# Stepwise substitutions in a minibinder against the HicA toxin

The target is the HicA toxin of a toxin-antitoxin system from Pseudomonadota; the sequence shown may be one domain of it.

Target sequence: MKSRHRKTLEAIFRTPTSAAVVFSDIEALVIHLGGQVLEREGSRVRLVLGDVQWRCHRPPSGKEAKKYQVEEAREFLQRAGVEP

Starting minibinder, the first parent sequence: QQQELQQAAQRIIEFARAELGEKELKEFEAALKRVTREGDSIVFDFAGGIIVRFLARLRRVIQRARFRLIALGAPDAKTLRVVVRQEPLQ

Predicted complex (target, then binder):
Amino acid sequence: MKSRHRKTLEAIFRTPTSAAVVFSDIEALVIHLGGQVLEREGSRVRLVLGDVQWRCHRPPSGKEAKKYQVEEAREFLQRAGVEP
Amino acid sequence: QQQELQQAAQRIIEFARAELGEKELKEFEAALKRVTREGDSIVFDFAGGIIVRFLARLRRVIQRARFRLIALGAPDAKTLRVVVRQEPLQ
């Protein structure tokens, strides 16, 4: 049985960029990897993994991340040394 | 005080009851392992694996219980740490 987090990681790195990645699954993946989710004003969040940060806007609860956010998450993970 | 922290734990569980079905609530209750105070913050430690399914609902539970979510993290592979501050009632 595949790990839920590994599936999320694979989905983030798929090309063409997926529109089906739920934003909270990205957050859960980052937490699983030892990172943090810091709450900010409004819909703002900052994800931290190692010494790398990603500032973004959380969509409404339960919604998929927009494609550009999946691309930003991919870059964030790559900068943090995480690859599929 | 320990009574204040126990009341915080009970409040989180009470509001989780409104958001979750019976099986999910039992998992949520069993996952809550510790409540501590760190400075101005209250810290809830959950068994990490179970909370992934509930992350969005956890935020809602925290908000409805009148806490402000400050941070989520994983201090170790088995723990989800939830840092909150209590919101004033009025």
């Amino acid at each position: 049985m595949k790990s839920r987090h590994r599936k999320t990681l694979e989905a983030i790195f798929r090309t063409p960029t997926s529109a089906a990645v739920v934003f909270s699954d990205i957050e859960a993946l980052v937490i699983h990897l030892g990172g943090q989710v810091l709450e900010r004003e409004g819909s703002r969040v900052r994800l931290v993994l190692g010494d790398v940060q990603w500032r973004c806007h959380r969509p409404p609860s339960g919604k998929e991340a927009k494609k550009y956010q999946v691309e930003e998450a991919r870059e964030f993970l790559q900068r943090a040394g995480v690859e599929p | 005080q320990q009574q204040e922290l126990q009341q915080a734990a009970q409040r989180i569980i009470e509001f989780a009851r409104a958001e979750l079905g019976e099986k999910e609530l039992k998992e949520f209750e069993a996952a809550l392992k510790r409540v501590t105070r760190e400075g101005d913050s209250i810290v809830f430690d959950f068994a990490g694996g179970i909370i992934v399914r509930f992350l969005a609902r956890l935020r809602r539970v925290i908000q409805r219980a009148r806490f402000r979510l400050i941070a989520l993290g994983a201090p170790d592979a088995k723990t989800l740490r939830v840092v909150v501050r209590q919101e004033p009632l009025q």

No binding was measured for any design here: the structures and the effects alike are computed predictions.

## Step 1: A71D

The substitution A71D, in strand 3 of the binder, brought a large predicted loss, and the parent sequence was kept. A71 is a small residue making only light contact with V37 and L38 on a strand of the target. With aspartate there, the model no longer gave a dependable placement of the residue against the target. A likely reason is that a negative charge is poorly suited to a spot beside two hydrophobic side chains.

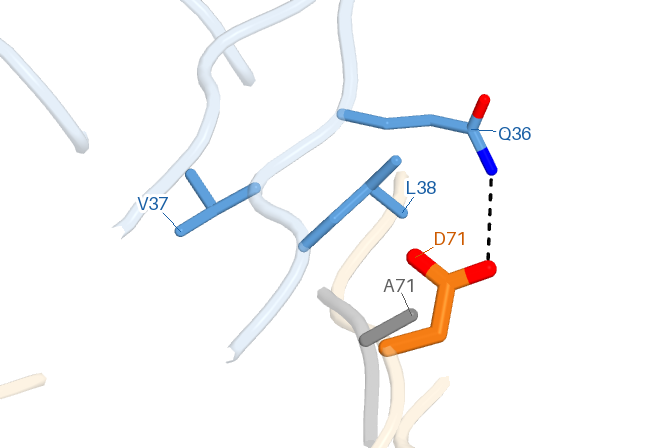
Close-up of A71D, with the old side chain in gray, the new one in orange and the target's Q36, V37 and L38 in blue. Only one of the repeated predictions is pictured each time, with dashes for its possible hydrogen bonds; some don't hold up in repeat predictions, and the text doesn't count them.

## Step 2: R59T

R59T replaced a helix 3 arginine with threonine. The predicted effect was negative and large, so the parent sequence did not change. R59 forms salt bridges with two acidic target residues, E27 on a helix and E39 on a strand, while also lying against R58 of the target, a neighbor of like charge. Threonine is short and uncharged and cannot form either salt bridge; no reliable position was predicted for it. The loss of the positive charge probably outweighed any relief from the repulsion by R58.

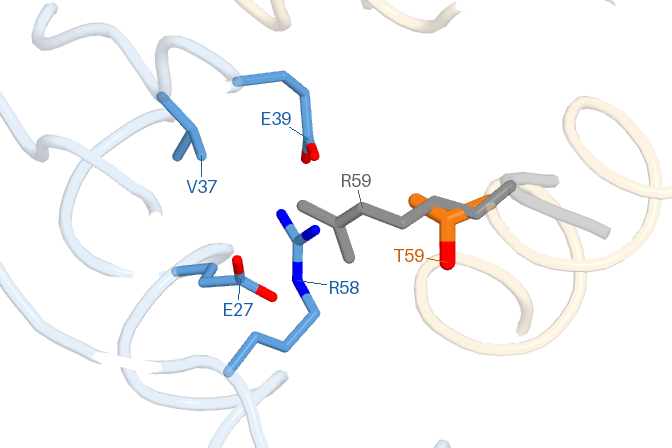
Close-up of R59T, with the target's E27, V37, E39 and R58.

## Step 3: R59A

At the same helix 3 position, R59A also gave a large predicted loss and was not carried forward. The parent's arginine again supplied the salt bridges to the target's E27 and E39. Alanine keeps neither the charge nor the length, and its modelled contacts were too uncertain to read. Threonine and alanine differ in polarity but share the absence of a charge, which suggests that the charge is what matters here.

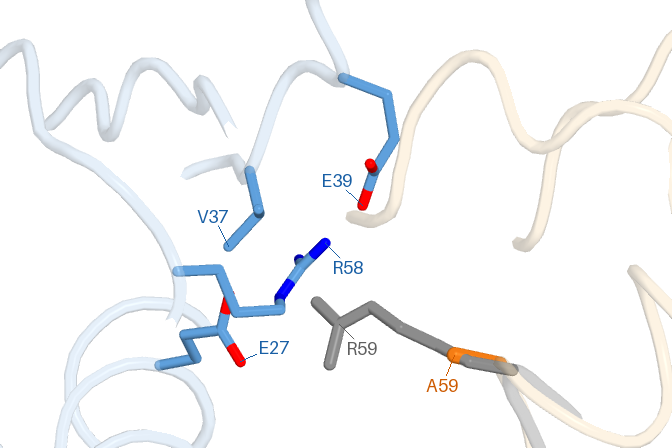
Close-up of R59A, with the target's E27, V37, E39 and R58.

## Step 4: L69N and I70Y

L69N and I70Y were made together in strand 3, and the pair produced a predicted loss, leaving the parent sequence in place. In the parent, the side chain of L69 lies against the target's E39, and I70 pairs with E39 through a hydrogen bond between the two backbones. Neither new residue was placed with confidence, so the fate of that pairing is unclear. The change at 69 exchanged a hydrophobic side chain for a polar one, and the change at 70 brought in a larger aromatic one; this step cannot say which did the harm.

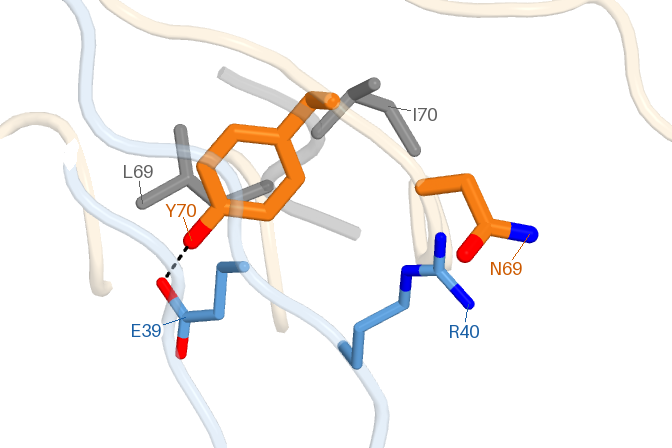
Close-up of L69N and I70Y, with the target's E39 and R40.

## Step 5: L72F

L72F, also in strand 3, had a negative predicted effect, and leucine was retained. L72 touches I31 on a target helix and shares a backbone-to-backbone hydrogen bond with V37. Phenylalanine preserved both interactions and added contact with the side chain of V37, while L55 of the binder came up against E27. More contact therefore did not mean a better prediction. The bulk of the aromatic ring may fit poorly in this space, although the contacts themselves do not show a cost.

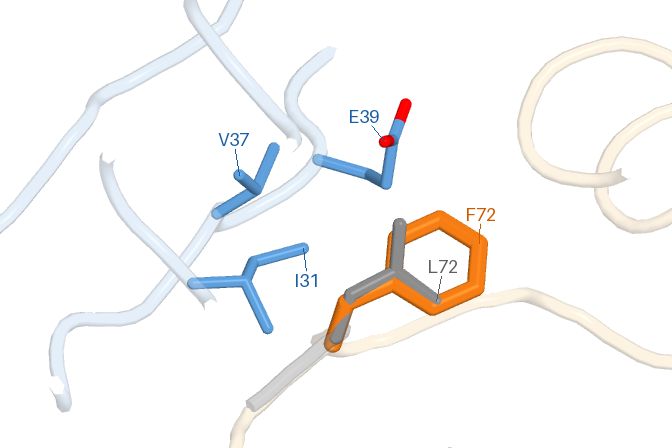
Close-up of L72F, with the target's I31, V37 and E39.

## Step 6: V52Q

With V52Q, in helix 3, the predicted effect was neutral; the substitution was not adopted. V52 makes a hydrophobic contact with A28 on a target helix. The longer, polar glutamine turned to other partners, lying against R4 and H5 and forming a hydrogen bond to H5. The new polar contacts presumably made up for the lost hydrophobic one, which would make this edge of the interface tolerant of either character.

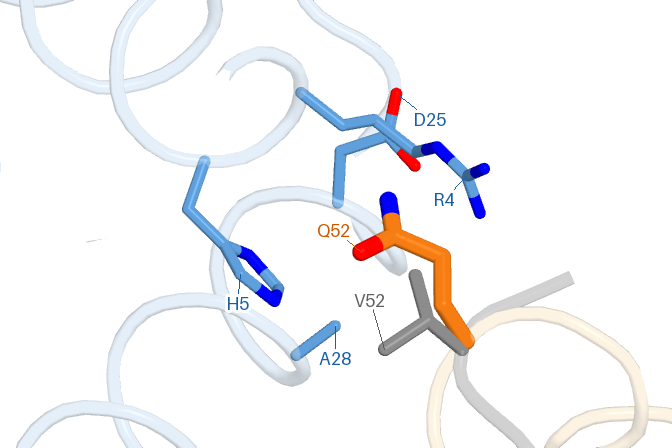
Close-up of V52Q, with the target's R4, H5, D25 and A28.

## Step 7: A74V

A74V enlarged a loop residue that follows strand 3. It carried a large predicted loss, and alanine stayed in the parent sequence. A74 rests against the target's I31. Valine is also hydrophobic, so polarity does not account for the result, but it is bulkier, and the model could not place it dependably. Lack of room for the added size is the likeliest explanation.

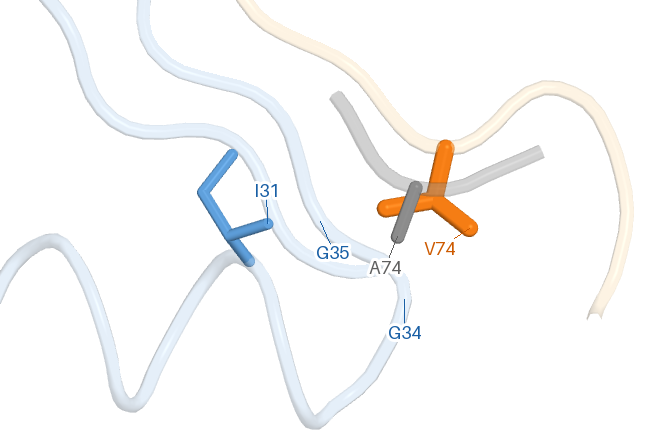
Close-up of A74V, with the target's I31, G34 and G35.

## Step 8: A74F

A74F put a much larger aromatic side chain at the same loop position, again with a large predicted loss, and the parent sequence was unchanged. The alanine's contact with I31 gave way to an arrangement the model could not fix with any certainty. Like valine, phenylalanine is hydrophobic but larger than alanine, which is consistent with a tight limit on size.

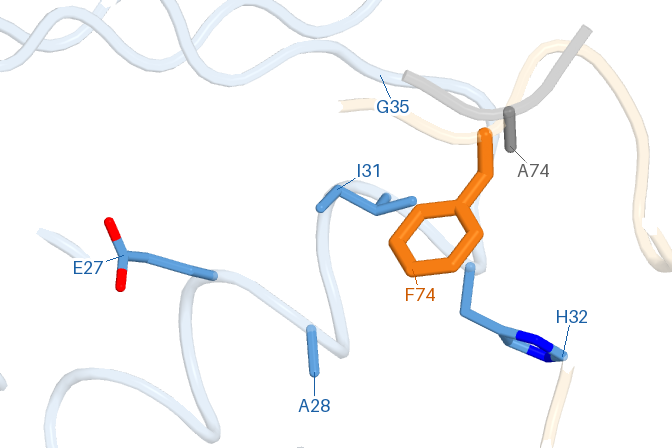
Close-up of A74F, the variant laid onto the earlier design's pose, with the target's E27, A28, I31, H32 and G35.

## Step 9: L72R

L72R introduced a positive charge in strand 3. Its predicted effect was strongly negative, and L72 remained. That leucine sits on the target's I31 and is joined to V37 by a backbone hydrogen bond. No trustworthy contacts were predicted for the arginine. A charged side chain is probably ill-suited to a place where the neighboring target residue, I31, is hydrophobic, even with the acidic E27 and E39 elsewhere in the interface.

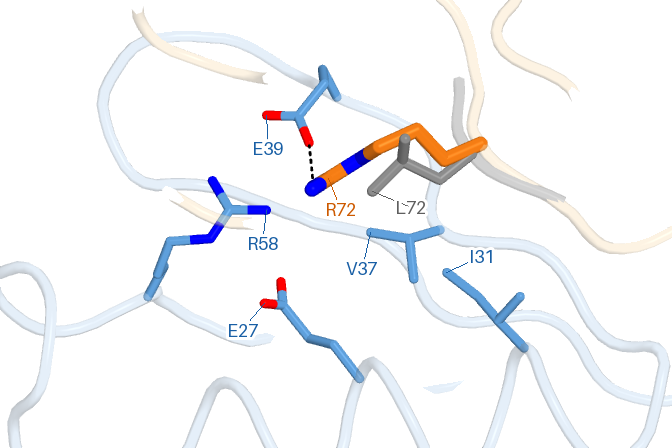
Close-up of L72R, with the target's E27, I31, V37, E39 and R58.

## Step 10: L55Q and L69A

L55Q in helix 3 and L69A in strand 3 were tested as a pair; the result was a predicted loss, and neither was kept. L55 had been in firm contact with the target's A28 and L69 with E39. Glutamine and alanine each kept only a slight touch on those residues, and the unchanged L72 lost its contact with I31. Reduced hydrophobic contact probably explains the result, but the share due to each substitution is unknown.

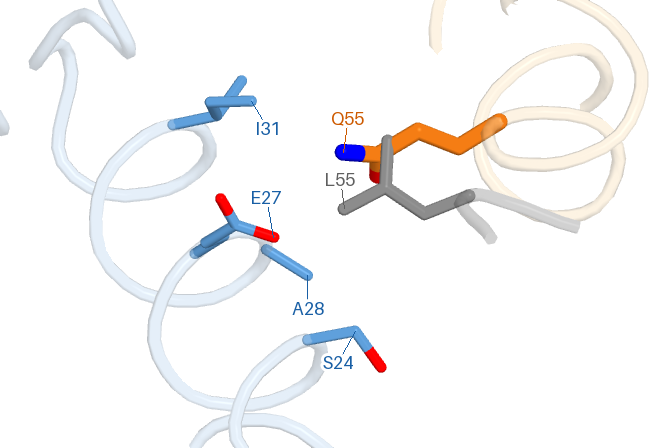
Close-up of L55Q, with the target's S24, E27, A28 and I31.

## Step 11: L72I

L72I exchanged one aliphatic side chain for another in strand 3. The predicted effect was positive, and the variant became the new parent sequence. Isoleucine kept what leucine had: contact with the target's I31 and the backbone hydrogen bond with V37. In addition, the backbone of A74 gained a hydrogen bond with that of G35 in a target loop. This extra bond may contribute to the gain, since the two side chains have the same size and polarity and differ only in shape.

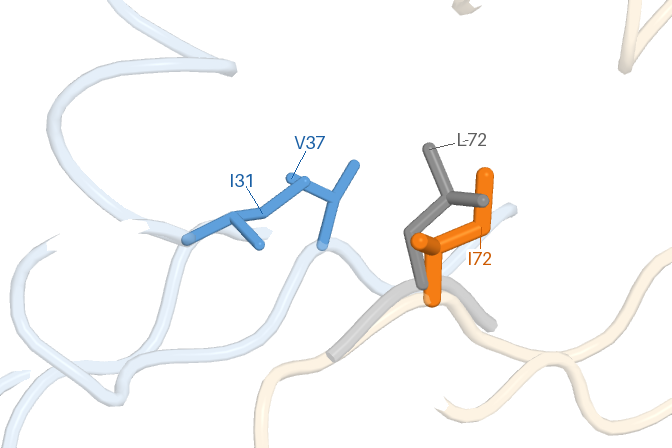
Close-up of L72I, with the target's I31 and V37.

## Step 12: A56L and L80H

A56L in helix 3 and L80H in strand 4 were introduced together, giving a predicted gain, and both entered the parent sequence. A56 had only brushed the target's S61, whereas L56 settled against S24. At position 80, leucine had grazed I31, and histidine made fuller contact with it. V52, itself unchanged, also gained contact with I31. The larger side chain at 56 probably fills space that alanine left open, but the gain cannot be divided between the two substitutions.

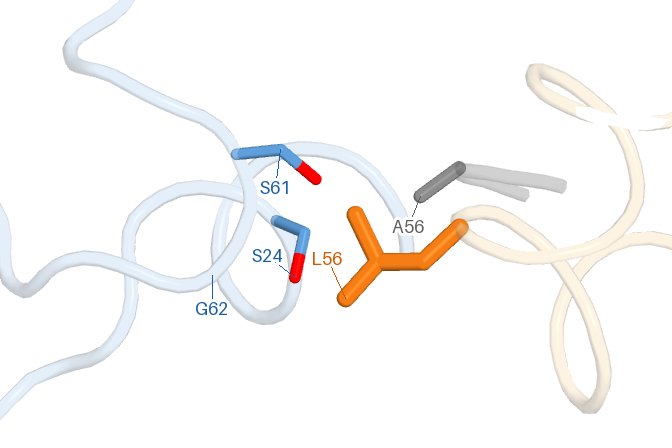
Close-up of A56L, with the target's S24, S61 and G62.

## Step 13: I51V

I51V shortened a hydrophobic side chain in helix 3. There was a predicted gain, and valine was carried into the parent sequence. Neither I51 nor V51 has a steady contact with the target, and the one change seen at the interface was a loss, that of the contact between L55 and E27. The contacts therefore do not explain the improvement. An effect within the binder itself is possible but was not shown.

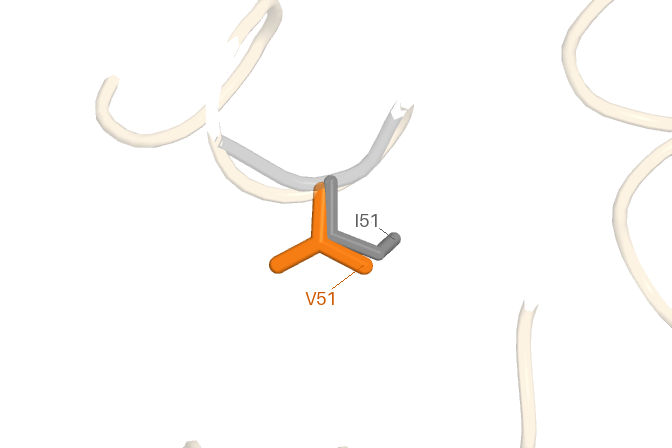
Close-up of I51V, where no target residue is close enough to be drawn.

## Step 14: A74P

A74P returned to the loop after strand 3, and a predicted loss followed, so alanine was retained. By this point A74 touched the target's I31 and G34, and its backbone was hydrogen-bonded with that of G35. Proline gave up all three interactions and lay against Q36 instead. There were compensations: L55 gained contact with E27 and I31, and the backbone of G73 formed a hydrogen bond to Q36. The loss of the alanine's own contacts seems to have mattered more than these additions.

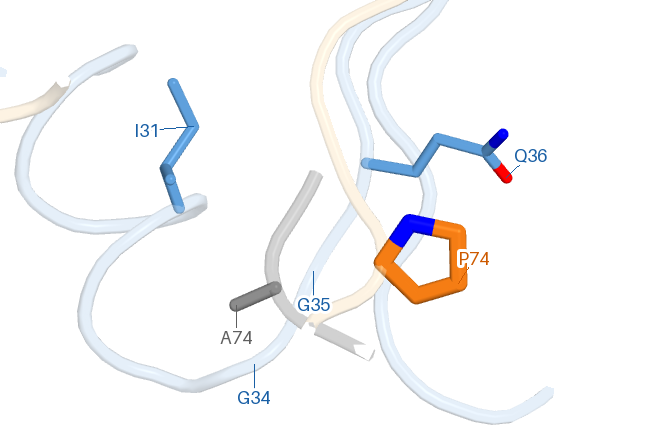
Close-up of A74P, with the target's I31, G34, G35 and Q36.

## Step 15: L56P and I72L

L56P in helix 3 was combined with I72L in strand 3. Together they caused a large predicted loss, and the parent sequence stood. L56 had rested on the target's S24, which P56 scarcely reached. L72 retained the contact with I31 and the backbone hydrogen bond with V37, but A74 lost its contacts with I31 and G34, while L55 gained E27. Proline tends to disrupt helices, so it may account for much of the damage; still, leucine at 72 had already been predicted to be weaker than isoleucine in an earlier parent, and the two effects were not separated here.

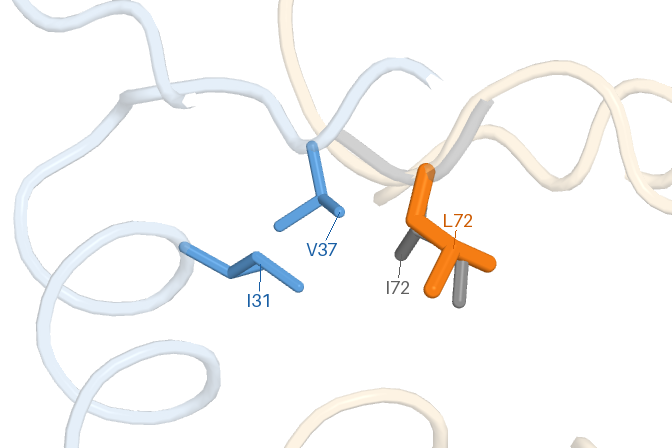
Close-up of I72L, with the target's I31 and V37.

## Step 16: I72W

I72W placed a large aromatic residue in strand 3, with a strongly negative predicted effect; isoleucine was kept. Tryptophan held on to I31 and the backbone hydrogen bond with V37, and also touched the V37 side chain. Around it, however, R59 lost its salt bridge with E39 and lay against R58, and A74 came away from I31 and G34, though L55 gained S24. The size of tryptophan probably disturbed these neighbors.

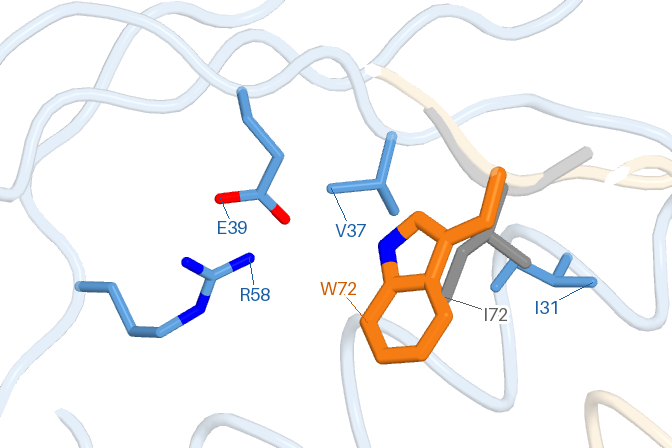
Close-up of I72W, with the target's I31, V37, E39 and R58.

## Step 17: R53L and H80Q

R53L in helix 3 and H80Q in strand 4, made as a pair, left the prediction essentially unchanged, and neither was adopted. R53 has only a faint contact with the target's R4, and L53 had the same. Q80 kept the contact that H80 makes with I31. With so little altered at the interface, a neutral result is unsurprising, although opposing small effects cannot be excluded.

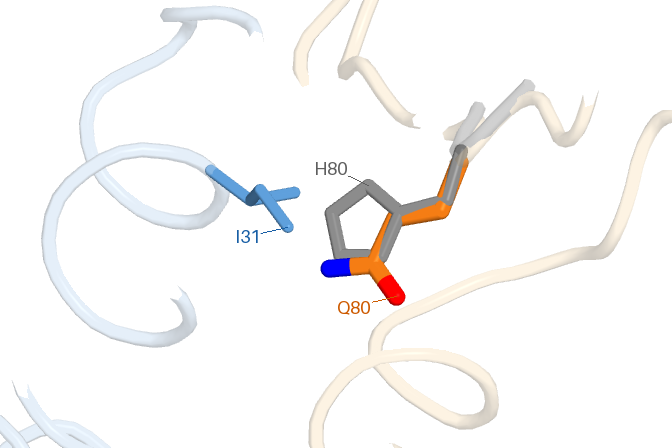
Close-up of H80Q, with the target's I31.

## Step 18: L55I

L55I, in the middle of helix 3, gave a predicted loss and was set aside. L55 makes close contact with the target's A28. Isoleucine, equal in size and just as hydrophobic, lost that contact and made only loose ones with S24, E27 and I31. Since neither size nor polarity changed, the shape of the side chain is the probable cause.

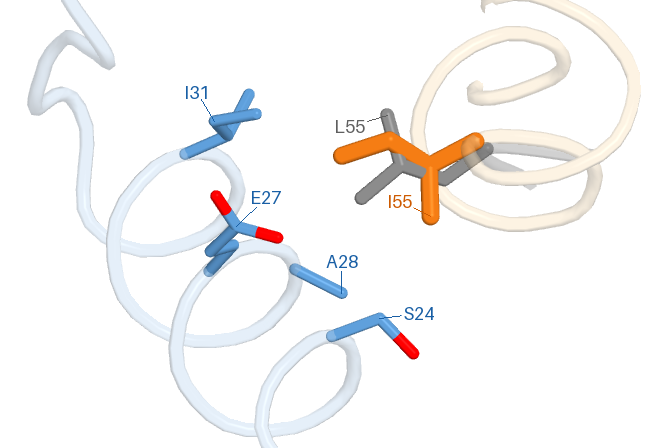
Close-up of L55I, with the target's S24, E27, A28 and I31.

## Step 19: I70N

I70N exchanged a hydrophobic strand 3 residue for a polar one. The predicted loss was large, and I70 was retained. The parent residue's recorded link to the target is a hydrogen bond between its backbone and that of E39. Any residue has a backbone, yet the model gave no firm placement for asparagine, so the side chain evidently matters to the prediction. Its polarity may be unfavorable in this strand.

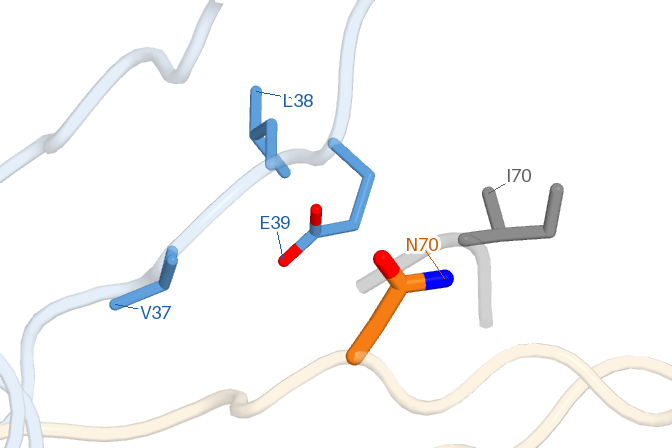
Close-up of I70N, the variant laid onto the earlier design's pose, with the target's V37, L38 and E39.

## The final design

The best design overall was the parent sequence left by step 13, which carries I51V, A56L, L72I and L80H. Relative to the starting minibinder, its predicted gain is large, and its interface is modelled with confidence.

Final design: QQQELQQAAQRIIEFARAELGEKELKEFEAALKRVTREGDSIVFDFAGGIVVRFLLRLRRVIQRARFRLIAIGAPDAKTHRVVVRQEPLQ

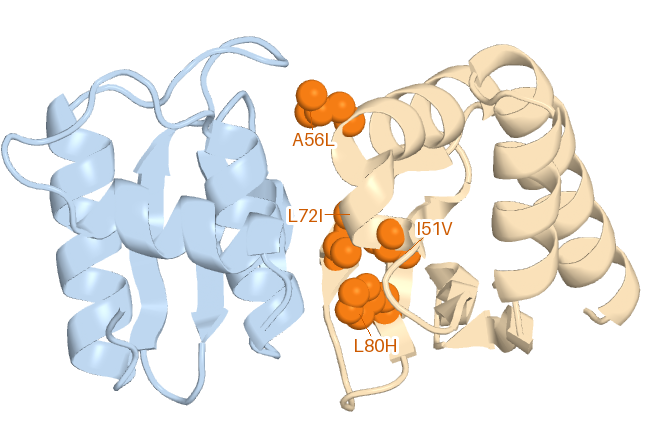
The whole final complex, with the target in pale blue, the binder in pale orange and the side chains that differ from the start as orange spheres.

## What this target wants from a binder

The predictions favor a binder that joins a strand to the target's V37 and E39, covers the helix residues A28 and I31 with aliphatic side chains, and answers the acidic pair E27 and E39 with a positive charge.

In strand 3, position 72 favors isoleucine, with leucine second; phenylalanine, tryptophan and arginine were all predicted to be worse, so large aromatic rings and charge are best avoided there. Position 70 favors isoleucine over asparagine, and position 71 favors a small neutral residue over aspartate. Leucine at 69 looks useful, but its replacements were tested only alongside other substitutions. The loop position 74 favors alanine: valine, phenylalanine and proline all brought predicted losses.

In helix 3, position 59 calls for arginine, since both uncharged replacements were strongly unfavorable; lysine was not tried. Position 55 favors leucine over isoleucine, and glutamine fared poorly there in a pair. Position 52 accepted valine or glutamine. Leucine at 56 arrived with a predicted gain and proline with a large loss, each time in company with another substitution, so its value is likely rather than isolated. Histidine at 80, in strand 4, shares that uncertainty, and glutamine appeared to serve about as well. Finally, the gain from valine at 51 is a reminder that a position without target contact can still affect the prediction.